Biochemist: The target is a bacterial protein containing a GreA/GreB transcription elongation factor C-terminal domain. Its sequence is MGYFLEKDMAVLEARIQETIEKLRKVGTELRTAVTQSSETWHDNFGFENAQQQARLLGQRLQDLEHIRKNATIIPLPKNVITVAIGHTVTVRDLETNSIQTFQIGSHITFTKNTISYASPLGALFLGKGIGQQIKGMIGSKEREFKVIEIW

The starting design is a 64-residue minibinder: QEEIEEAAEAAAQEQADRYEEYGGYTPPIFFDVYDEANEANPELGEEFLKAARKLMPEFVEEFF

Predicted structure:
């Protein structure tokens, strides 16, 4: 089960449809390649790539449909007191003293500046308030942050 | 070929750096990078996967 903002659910549905269309196009390419060059099948890089694409797209579609089936839509947060799904946070990495800004997003995220609430980094900040210092393991390394702003 | 390998390794390293920074990664962003590389040049896509498999084996094995 995964939580989705309504806008991200719409993007997920669009991604499923795009994946279906890409899979249909690859299926057409495979059918054409078999018809035109069955005797040279093993030497065709285009054919091998299309076979791989069909497998990858099929698995991608199955995974995305499973995520959609188990998705729960949630509303945007009503205030900025503690970090919730949908907030943008500005934090200071206390090891490097650098400032980072990102959005805490849905179970699956689609942009580079958004992280999933379910990721280790995103989960670290959920429920935290401005000024709070937070320590946790991110990847192979212990990280420490301070929440500067929630918006 | 060598230019393709260098570009693929750089792109895969960028994904691995994001994976390390976030302590995890979501499939759609990785898929977008792969799809873009593969549409530009299938050999670039293949080299990207090869490099990504070395850097992020558990993630790549799950989806490939």
């Amino acid at each position: 089960m995964g939580y989705f903002l309504e806008k991200d659910m719409a993007v997920l549905e669009a991604r499923i449809q795009e994946t279906i269309e890409k899979l249909r196009k690859v299926g057409t390419e495979l059918r054409t390649a078999v018809t035109q060059s069955s005797e040279t099948w093993h030497d065709n890089f285009g054919f091998e790539n299309a076979q791989q694409q069909a497998r990858l797209l099929g698995q991608r579609l199955q995974d995305l449909e499973h995520i959609r089936k188990n998705a729960t839509i949630i509303p945007l947060p009503k205030n900025v007191i503690t970090v919730a799904i949908g907030h943008t946070v500005t934090v200071r990495d206390l090891e490097t003293n650098s400032i980072q800004t990102f959005q805490i997003g849905s179970h699956i995220t689609f942009t580079k500046n958004t992280i999933s609430y379910a990721s280790p980094l995103g989960a670290l900040f959920l429920g935290k308030g401005i000024g709070q210092q937070i320590k946790g393991m991110i990847g192979s390394k212990e990280r420490e942050f301070k929440v500067i702003e929630i918006w | 070929q060598e230019e393709i390998e260098e570009a693929a390794e750089a792109a895969a390293q960028e994904q691995a750096d994001r994976y390390e920074e976030y302590g995890g990664y979501t499939p759609p962003i990785f898929f977008d990078v792969y799809d873009e590389a593969n549409e530009a040049n299938p050999e670039l896509g293949e080299e990207f996967l090869k490099a990504a498999r070395k850097l992020m084996p558990e993630f790549v094995e799950e989806f490939f």

Where on the target does it sit?

Structural biologist: Across a helical face, including Arg15, Lys22 and the stretch from Gln53 to Leu64, and the neighbouring loops and strand from His107 to Leu121. All structures and binding effects here are computed, and none has been checked by experiment.

Biochemist: The first step is p.Arg18Leu. In the binder's first helix, Arg18 lies against target Lys112 and hydrogen-bonds to its backbone. What happens?

Structural biologist: Predicted affinity falls sharply, and the binder can no longer be placed reliably. Leucine is shorter and its side chain cannot donate a hydrogen bond, which may be the cause.

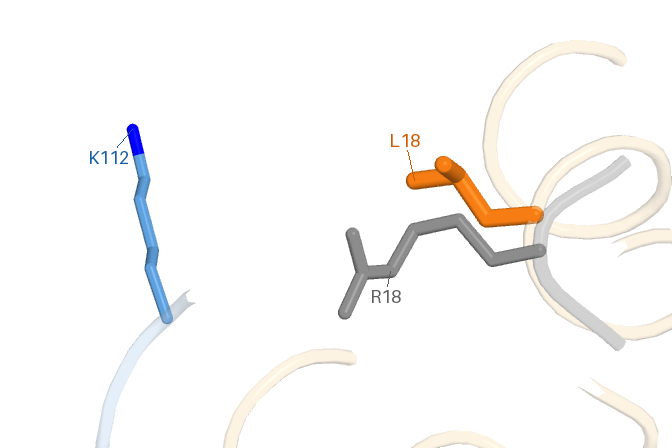
The p.Arg18Leu swap near target Lys112, with the old side chain gray, the new one orange and target residues blue. These views use one predicted model apiece and draw its polar contacts as dashes; only those that persist from model to model count as bonds in the text.

Biochemist: How about p.Phe31Trp? Phe31, in the second helix, rests on target Arg60.

Structural biologist: That is predicted to be beneficial, and it becomes the incumbent. Tryptophan keeps Arg60 and also reaches target Leu64, so the larger ring probably buries more nonpolar surface.

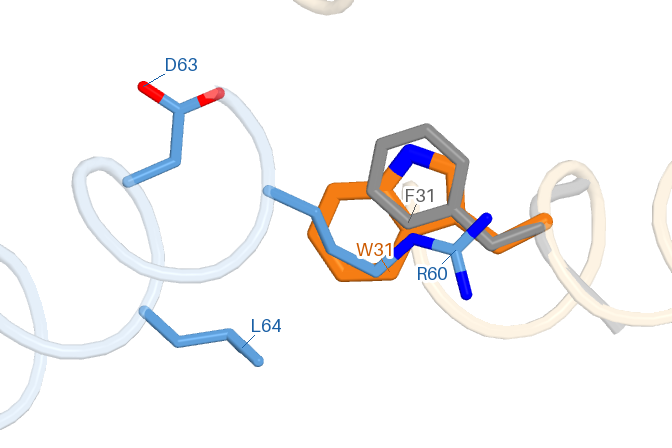
The p.Phe31Trp swap with target Arg60, Asp63 and Leu64.

Biochemist: Next is p.Arg18Asp + p.Ile29Glu. Arg18 meets target Lys112, and Ile29, in the second helix, nestles against target Phe110, Thr111 and Lys112.

Structural biologist: The pair is predicted to impair binding and is dropped. Asp18 has no lasting contact, and Glu29 only grazes Lys112. Acids might seem natural beside a lysine, but both give up packing, and either could be responsible.

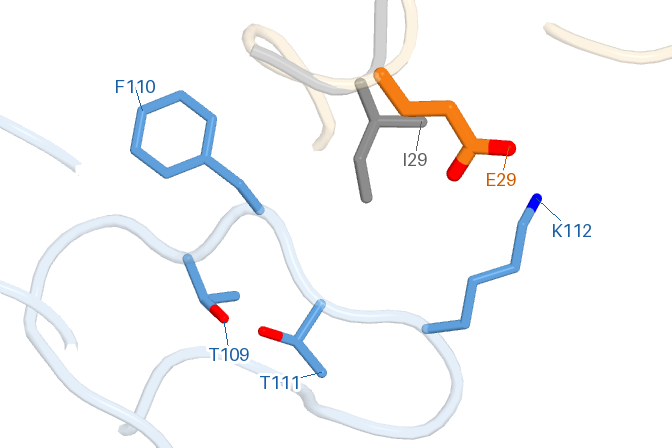
The p.Ile29Glu swap with target Thr109, Phe110, Thr111 and Lys112.

Biochemist: And p.Ile29Asn alone, at that same Phe110 to Lys112 patch?

Structural biologist: Predicted affinity falls. Like glutamate, asparagine loses Phe110 and Thr111 and merely brushes Lys112. The patch seems to prefer a hydrophobic side chain, so Ile29 stays.

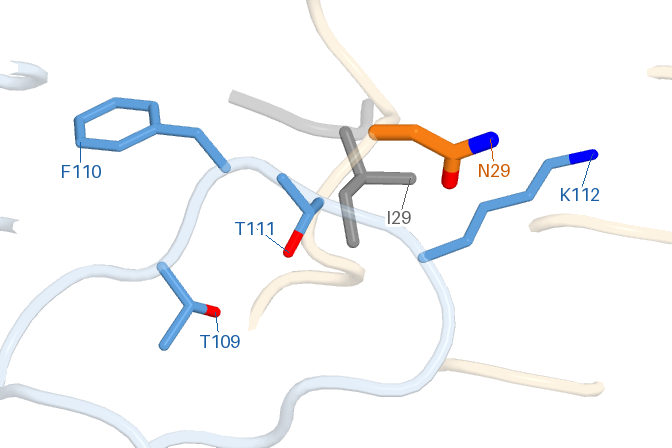
The p.Ile29Asn swap with target Thr109, Phe110, Thr111 and Lys112.

Biochemist: What about p.Pro27Tyr? Pro27 opens the second helix and lightly touches target Ile108.

Structural biologist: It is predicted to be neutral, so the incumbent stands. Tyrosine lies against target Asp63, Leu64 and Ile108, and binder Glu21 gains a salt bridge to target Arg143. However, Trp31 loses Leu64, among other losses, so the gains may simply be offset.

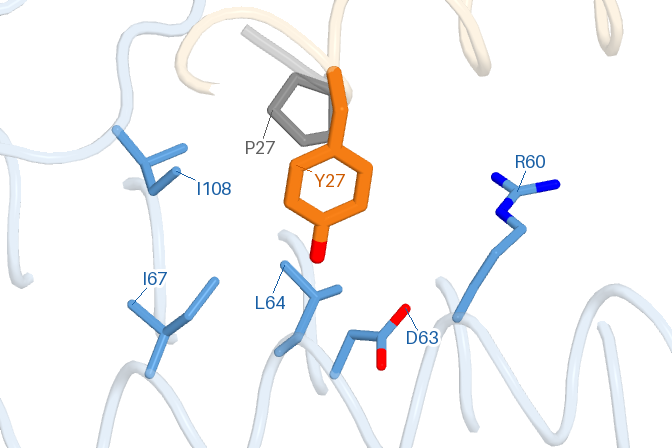
The p.Pro27Tyr swap with target Arg60, Asp63, Leu64, Ile67 and Ile108.

Biochemist: Then p.Glu14Trp, in the first helix, where Glu14 just reaches target Lys112.

Structural biologist: The swap is predicted to be deleterious and is not kept. Tryptophan does settle against Lys112, but binder Glu20 loses a hydrogen bond to target Ser140. Perhaps the bulky ring shifts the helix.

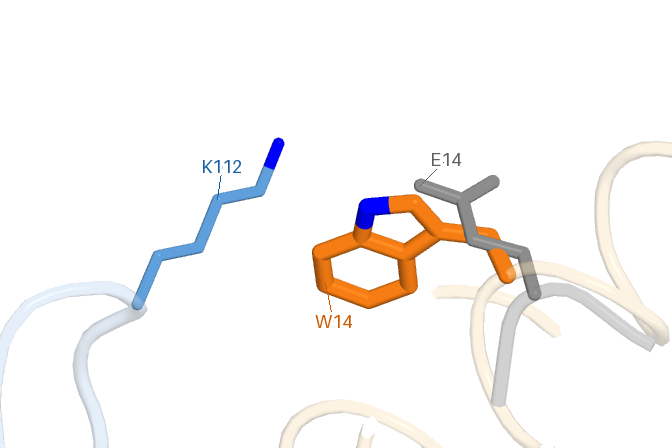
The p.Glu14Trp swap beside target Lys112.

Biochemist: Now p.Glu62Arg + p.Phe63Tyr. Both positions are in the binder's fourth helix and graze the target's Asp63.

Structural biologist: Predicted affinity rises, and the incumbent takes both swaps. Arg62 forms a salt bridge with Asp63, while Tyr63 still only skims it. Replacing like charges with opposite ones is a plausible reason, though neither swap is tried alone.

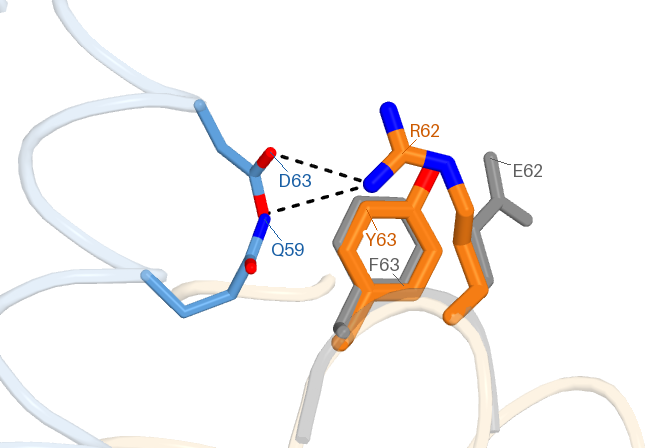
The p.Glu62Arg + p.Phe63Tyr swaps with target Gln59 and Asp63.

Biochemist: What does p.Tyr25Pro do? Tyr25, in the loop after the first helix, lies over target Ser116, Ala118 and Ser119.

Structural biologist: It is predicted to impair binding, so tyrosine remains. Proline makes no persistent contact. It probably cannot cover those small residues as the broad ring does, and it also restricts the loop's backbone.

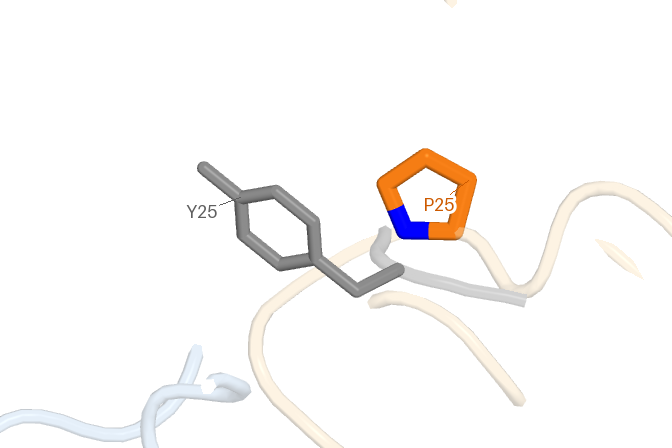
The p.Tyr25Pro swap, with the old binder laid onto the new pose and no target residue close enough to draw.

Biochemist: And p.Ala7Leu? Ala7 is in the first helix, with no regular target contact.

Structural biologist: This swap is predicted to improve binding and joins the incumbent. Leu7 makes no lasting contact either. Elsewhere, binder Glu21 settles on target Leu121 and binder Pro42 on target Asn49, while Glu20 loses its bonds to Ser140 and Arg18 sits near the like charge of Lys112. The contacts don't explain the gain, though leucine might steady the binder's own fold.

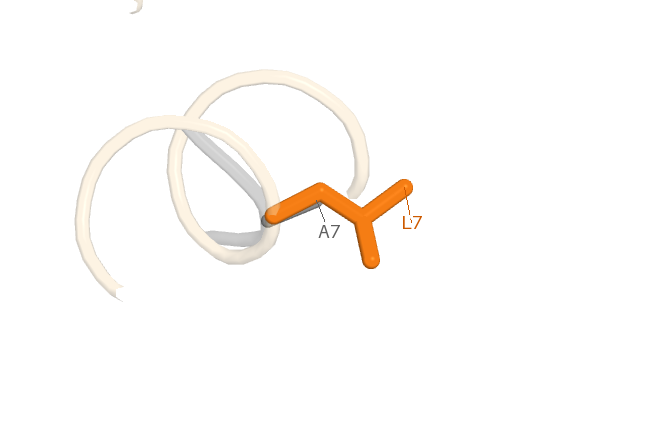
The p.Ala7Leu swap, with no target residue close enough to draw.

Biochemist: Next comes p.Trp31Phe. Trp31 now spans target Arg60, Asp63 and Leu64.

Structural biologist: Predicted affinity falls steeply, and tryptophan is retained. Phenylalanine holds only Arg60, and binder Glu21 loses its grip on target Leu121. The comparison in both directions suggests that this surface needs the larger ring.

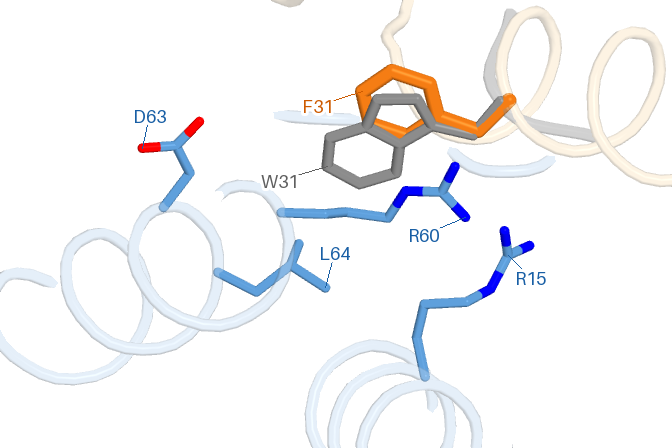
The p.Trp31Phe swap with target Arg15, Arg60, Asp63 and Leu64.

Biochemist: How about p.Pro28Ser + p.Glu43Arg? Pro28, in the second helix, sits against target Ile108 and Phe110. Glu43, in the third, brushes target Phe45.

Structural biologist: Together they are predicted to be deleterious, and neither is kept. Ser28 keeps Phe110 and hydrogen-bonds to the backbone of target Thr109, but loses Ile108. Arg43 leans on Phe45, while Glu21 loses Leu121 and its salt bridge to Arg143. Proline's rigid, nonpolar ring may suit this spot better, but the two effects can't be separated.

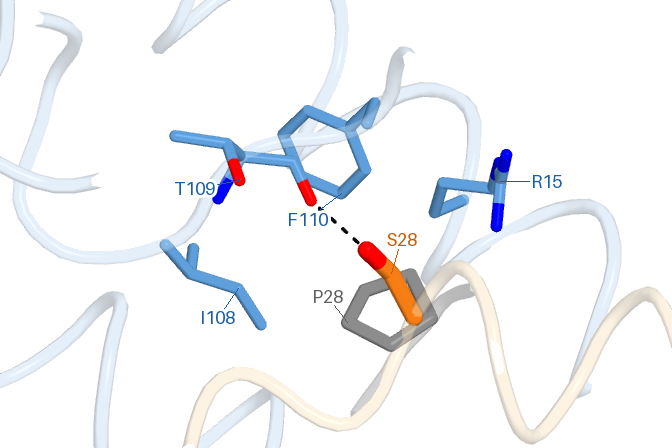
The p.Pro28Ser swap with target Arg15, Ile108, Thr109 and Phe110.

Biochemist: Then p.Tyr25Pro + p.Glu36Lys. Tyr25 now covers target His107 as well as Ser116, Ala118 and Ser119, and shares a backbone hydrogen bond with Thr109. Glu36, in the second helix, has no stable target contact.

Structural biologist: The combination is predicted to impair binding severely and is discarded. Neither new residue holds on to the target, and Glu21 again loses Leu121. Losing the tyrosine's contacts probably accounts for part of it.

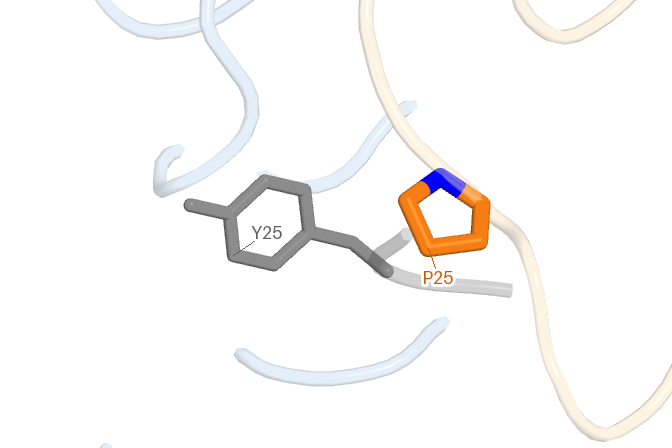
The p.Tyr25Pro swap, with the old binder overlaid on the new pose and no target residue near enough to show.

Biochemist: What about p.Tyr25Pro by itself, with Tyr25 making those same contacts?

Structural biologist: Predicted affinity falls, though less than with the pair, and the incumbent is unchanged. Proline again loses the packing and the Thr109 bond, and it has no backbone NH to donate. The difference suggests Lys36 adds its own cost, perhaps by bringing positive charge toward a basic target face.

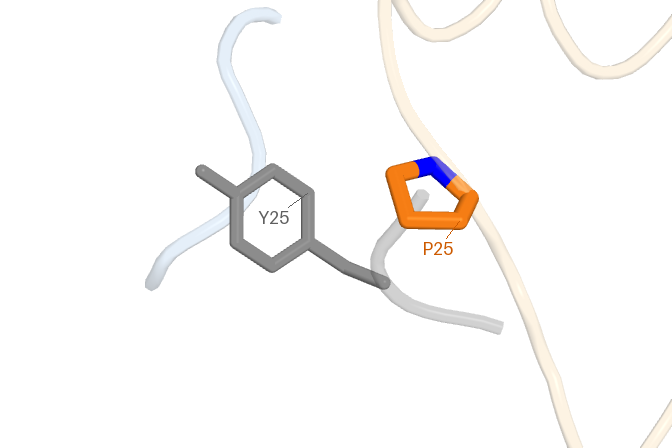
The p.Tyr25Pro swap alone, with the old binder superimposed on the new pose and no target residue within drawing range.

Biochemist: Now p.Glu20Asp + p.Asp35Pro. Glu20, in the first helix, skims target Pro120, Ile138 and Gly139. Asp35, in the second, forms salt bridges with target Lys22 and Arg60.

Structural biologist: This is predicted to be strongly deleterious, with no trustworthy binding arrangement, so it is dropped. Proline removes the charge and is likely to disrupt the helix. That makes it the main suspect, although Asp20 may contribute.

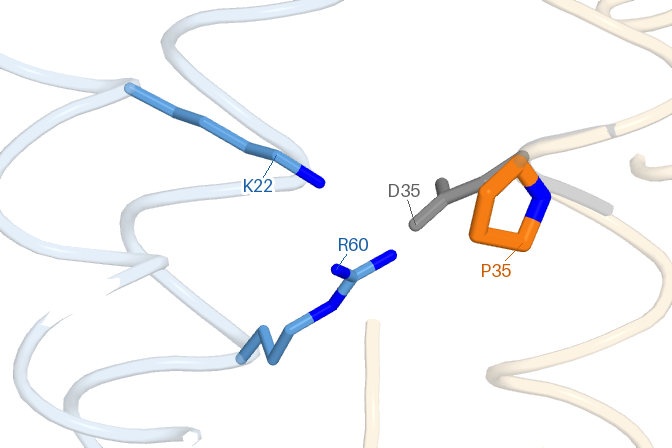
The p.Asp35Pro swap with target Lys22 and Arg60.

Biochemist: And p.Arg18Glu + p.Thr26Val? Arg18 is near the like charge of target Lys112, and Thr26, in the loop, lightly touches target Thr109.

Structural biologist: Predicted affinity falls a long way, and both are rejected. Neither new residue keeps a target contact, and Tyr25 loses its backbone bond to Thr109. Reversing the charge produces no salt bridge, so arginine's reach may matter more than the repulsion, but valine could also be responsible.

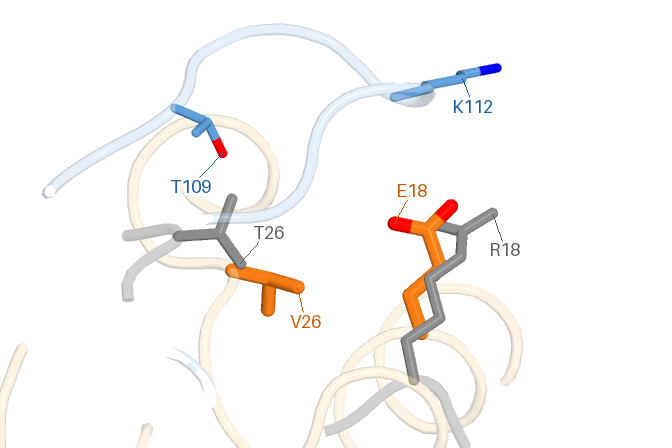
The p.Arg18Glu + p.Thr26Val swaps with target Thr109 and Lys112.

Biochemist: What of p.Thr26Val + p.Pro28Leu, with Thr26 grazing target Thr109 and Pro28 against target Ile108 and Phe110?

Structural biologist: They are predicted to impair binding greatly, and the incumbent stays. Leu28 keeps both partners, but Val26 loses contact and Tyr25 loses Ser116 and the Thr109 bond. That bond disappears in both Val26 designs, hinting that threonine helps shape the loop, although neither isolates it.

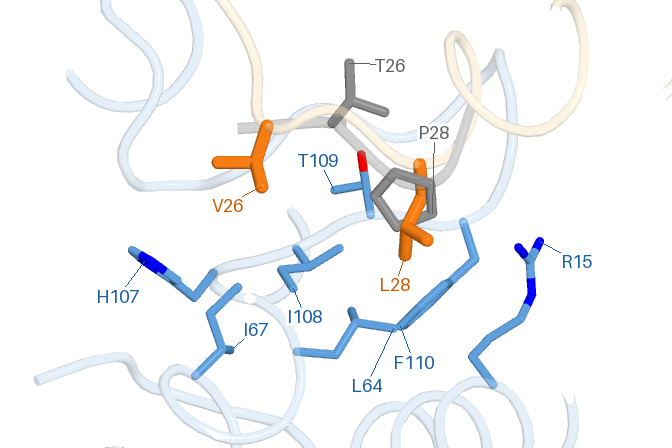
The p.Thr26Val + p.Pro28Leu swaps with target residues including His107, Ile108, Thr109 and Phe110.

Biochemist: Which design comes out best overall?

Structural biologist: The one carrying p.Ala7Leu + p.Phe31Trp + p.Glu62Arg + p.Phe63Tyr. It is predicted to bind far better than the start, with a confidently modelled interface. Its sequence is QEEIEELAEAAAQEQADRYEEYGGYTPPIFWDVYDEANEANPELGEEFLKAARKLMPEFVERYF

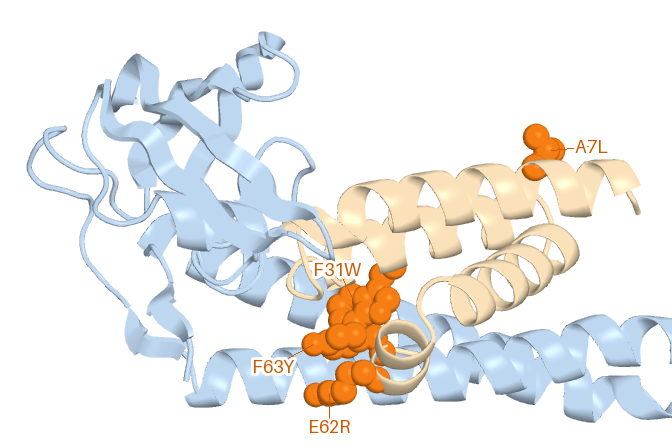
The final complex, with the target pale blue, the binder pale orange and the side chains that differ from the start as orange spheres.

Biochemist: So what does this target want from a binder?

Structural biologist: The predictions favor tryptophan at binder position 31, across target Arg60, Asp63 and Leu64, and tyrosine at 25, over His107, Ser116, Ala118 and Ser119. Between them, nonpolar Pro28 and Ile29 cover the target loop from Ile108 to Lys112, and arginine is preferred at 18, beside Lys112.

Charges pair up around this core: binder Asp32 with target Arg15, Asp35 with Lys22 and Arg60, Glu21 with Arg143, and Arg62 with Asp63. Binder Tyr34 and Phe64 cover target Leu56. These roles rest mostly on modelled contacts, since none of those positions is changed alone. Leu7 is favored too, apparently indirectly.

The predictions argue against a smaller ring at 31, polar residues at 29, leucine at 18, tryptophan at 14 and proline at 25. From paired swaps only, they also discourage acids at 18, valine at 26, replacing Pro28, proline at 35 and lysine at 36. An added contact is worth little in these models if it disturbs the ones already there.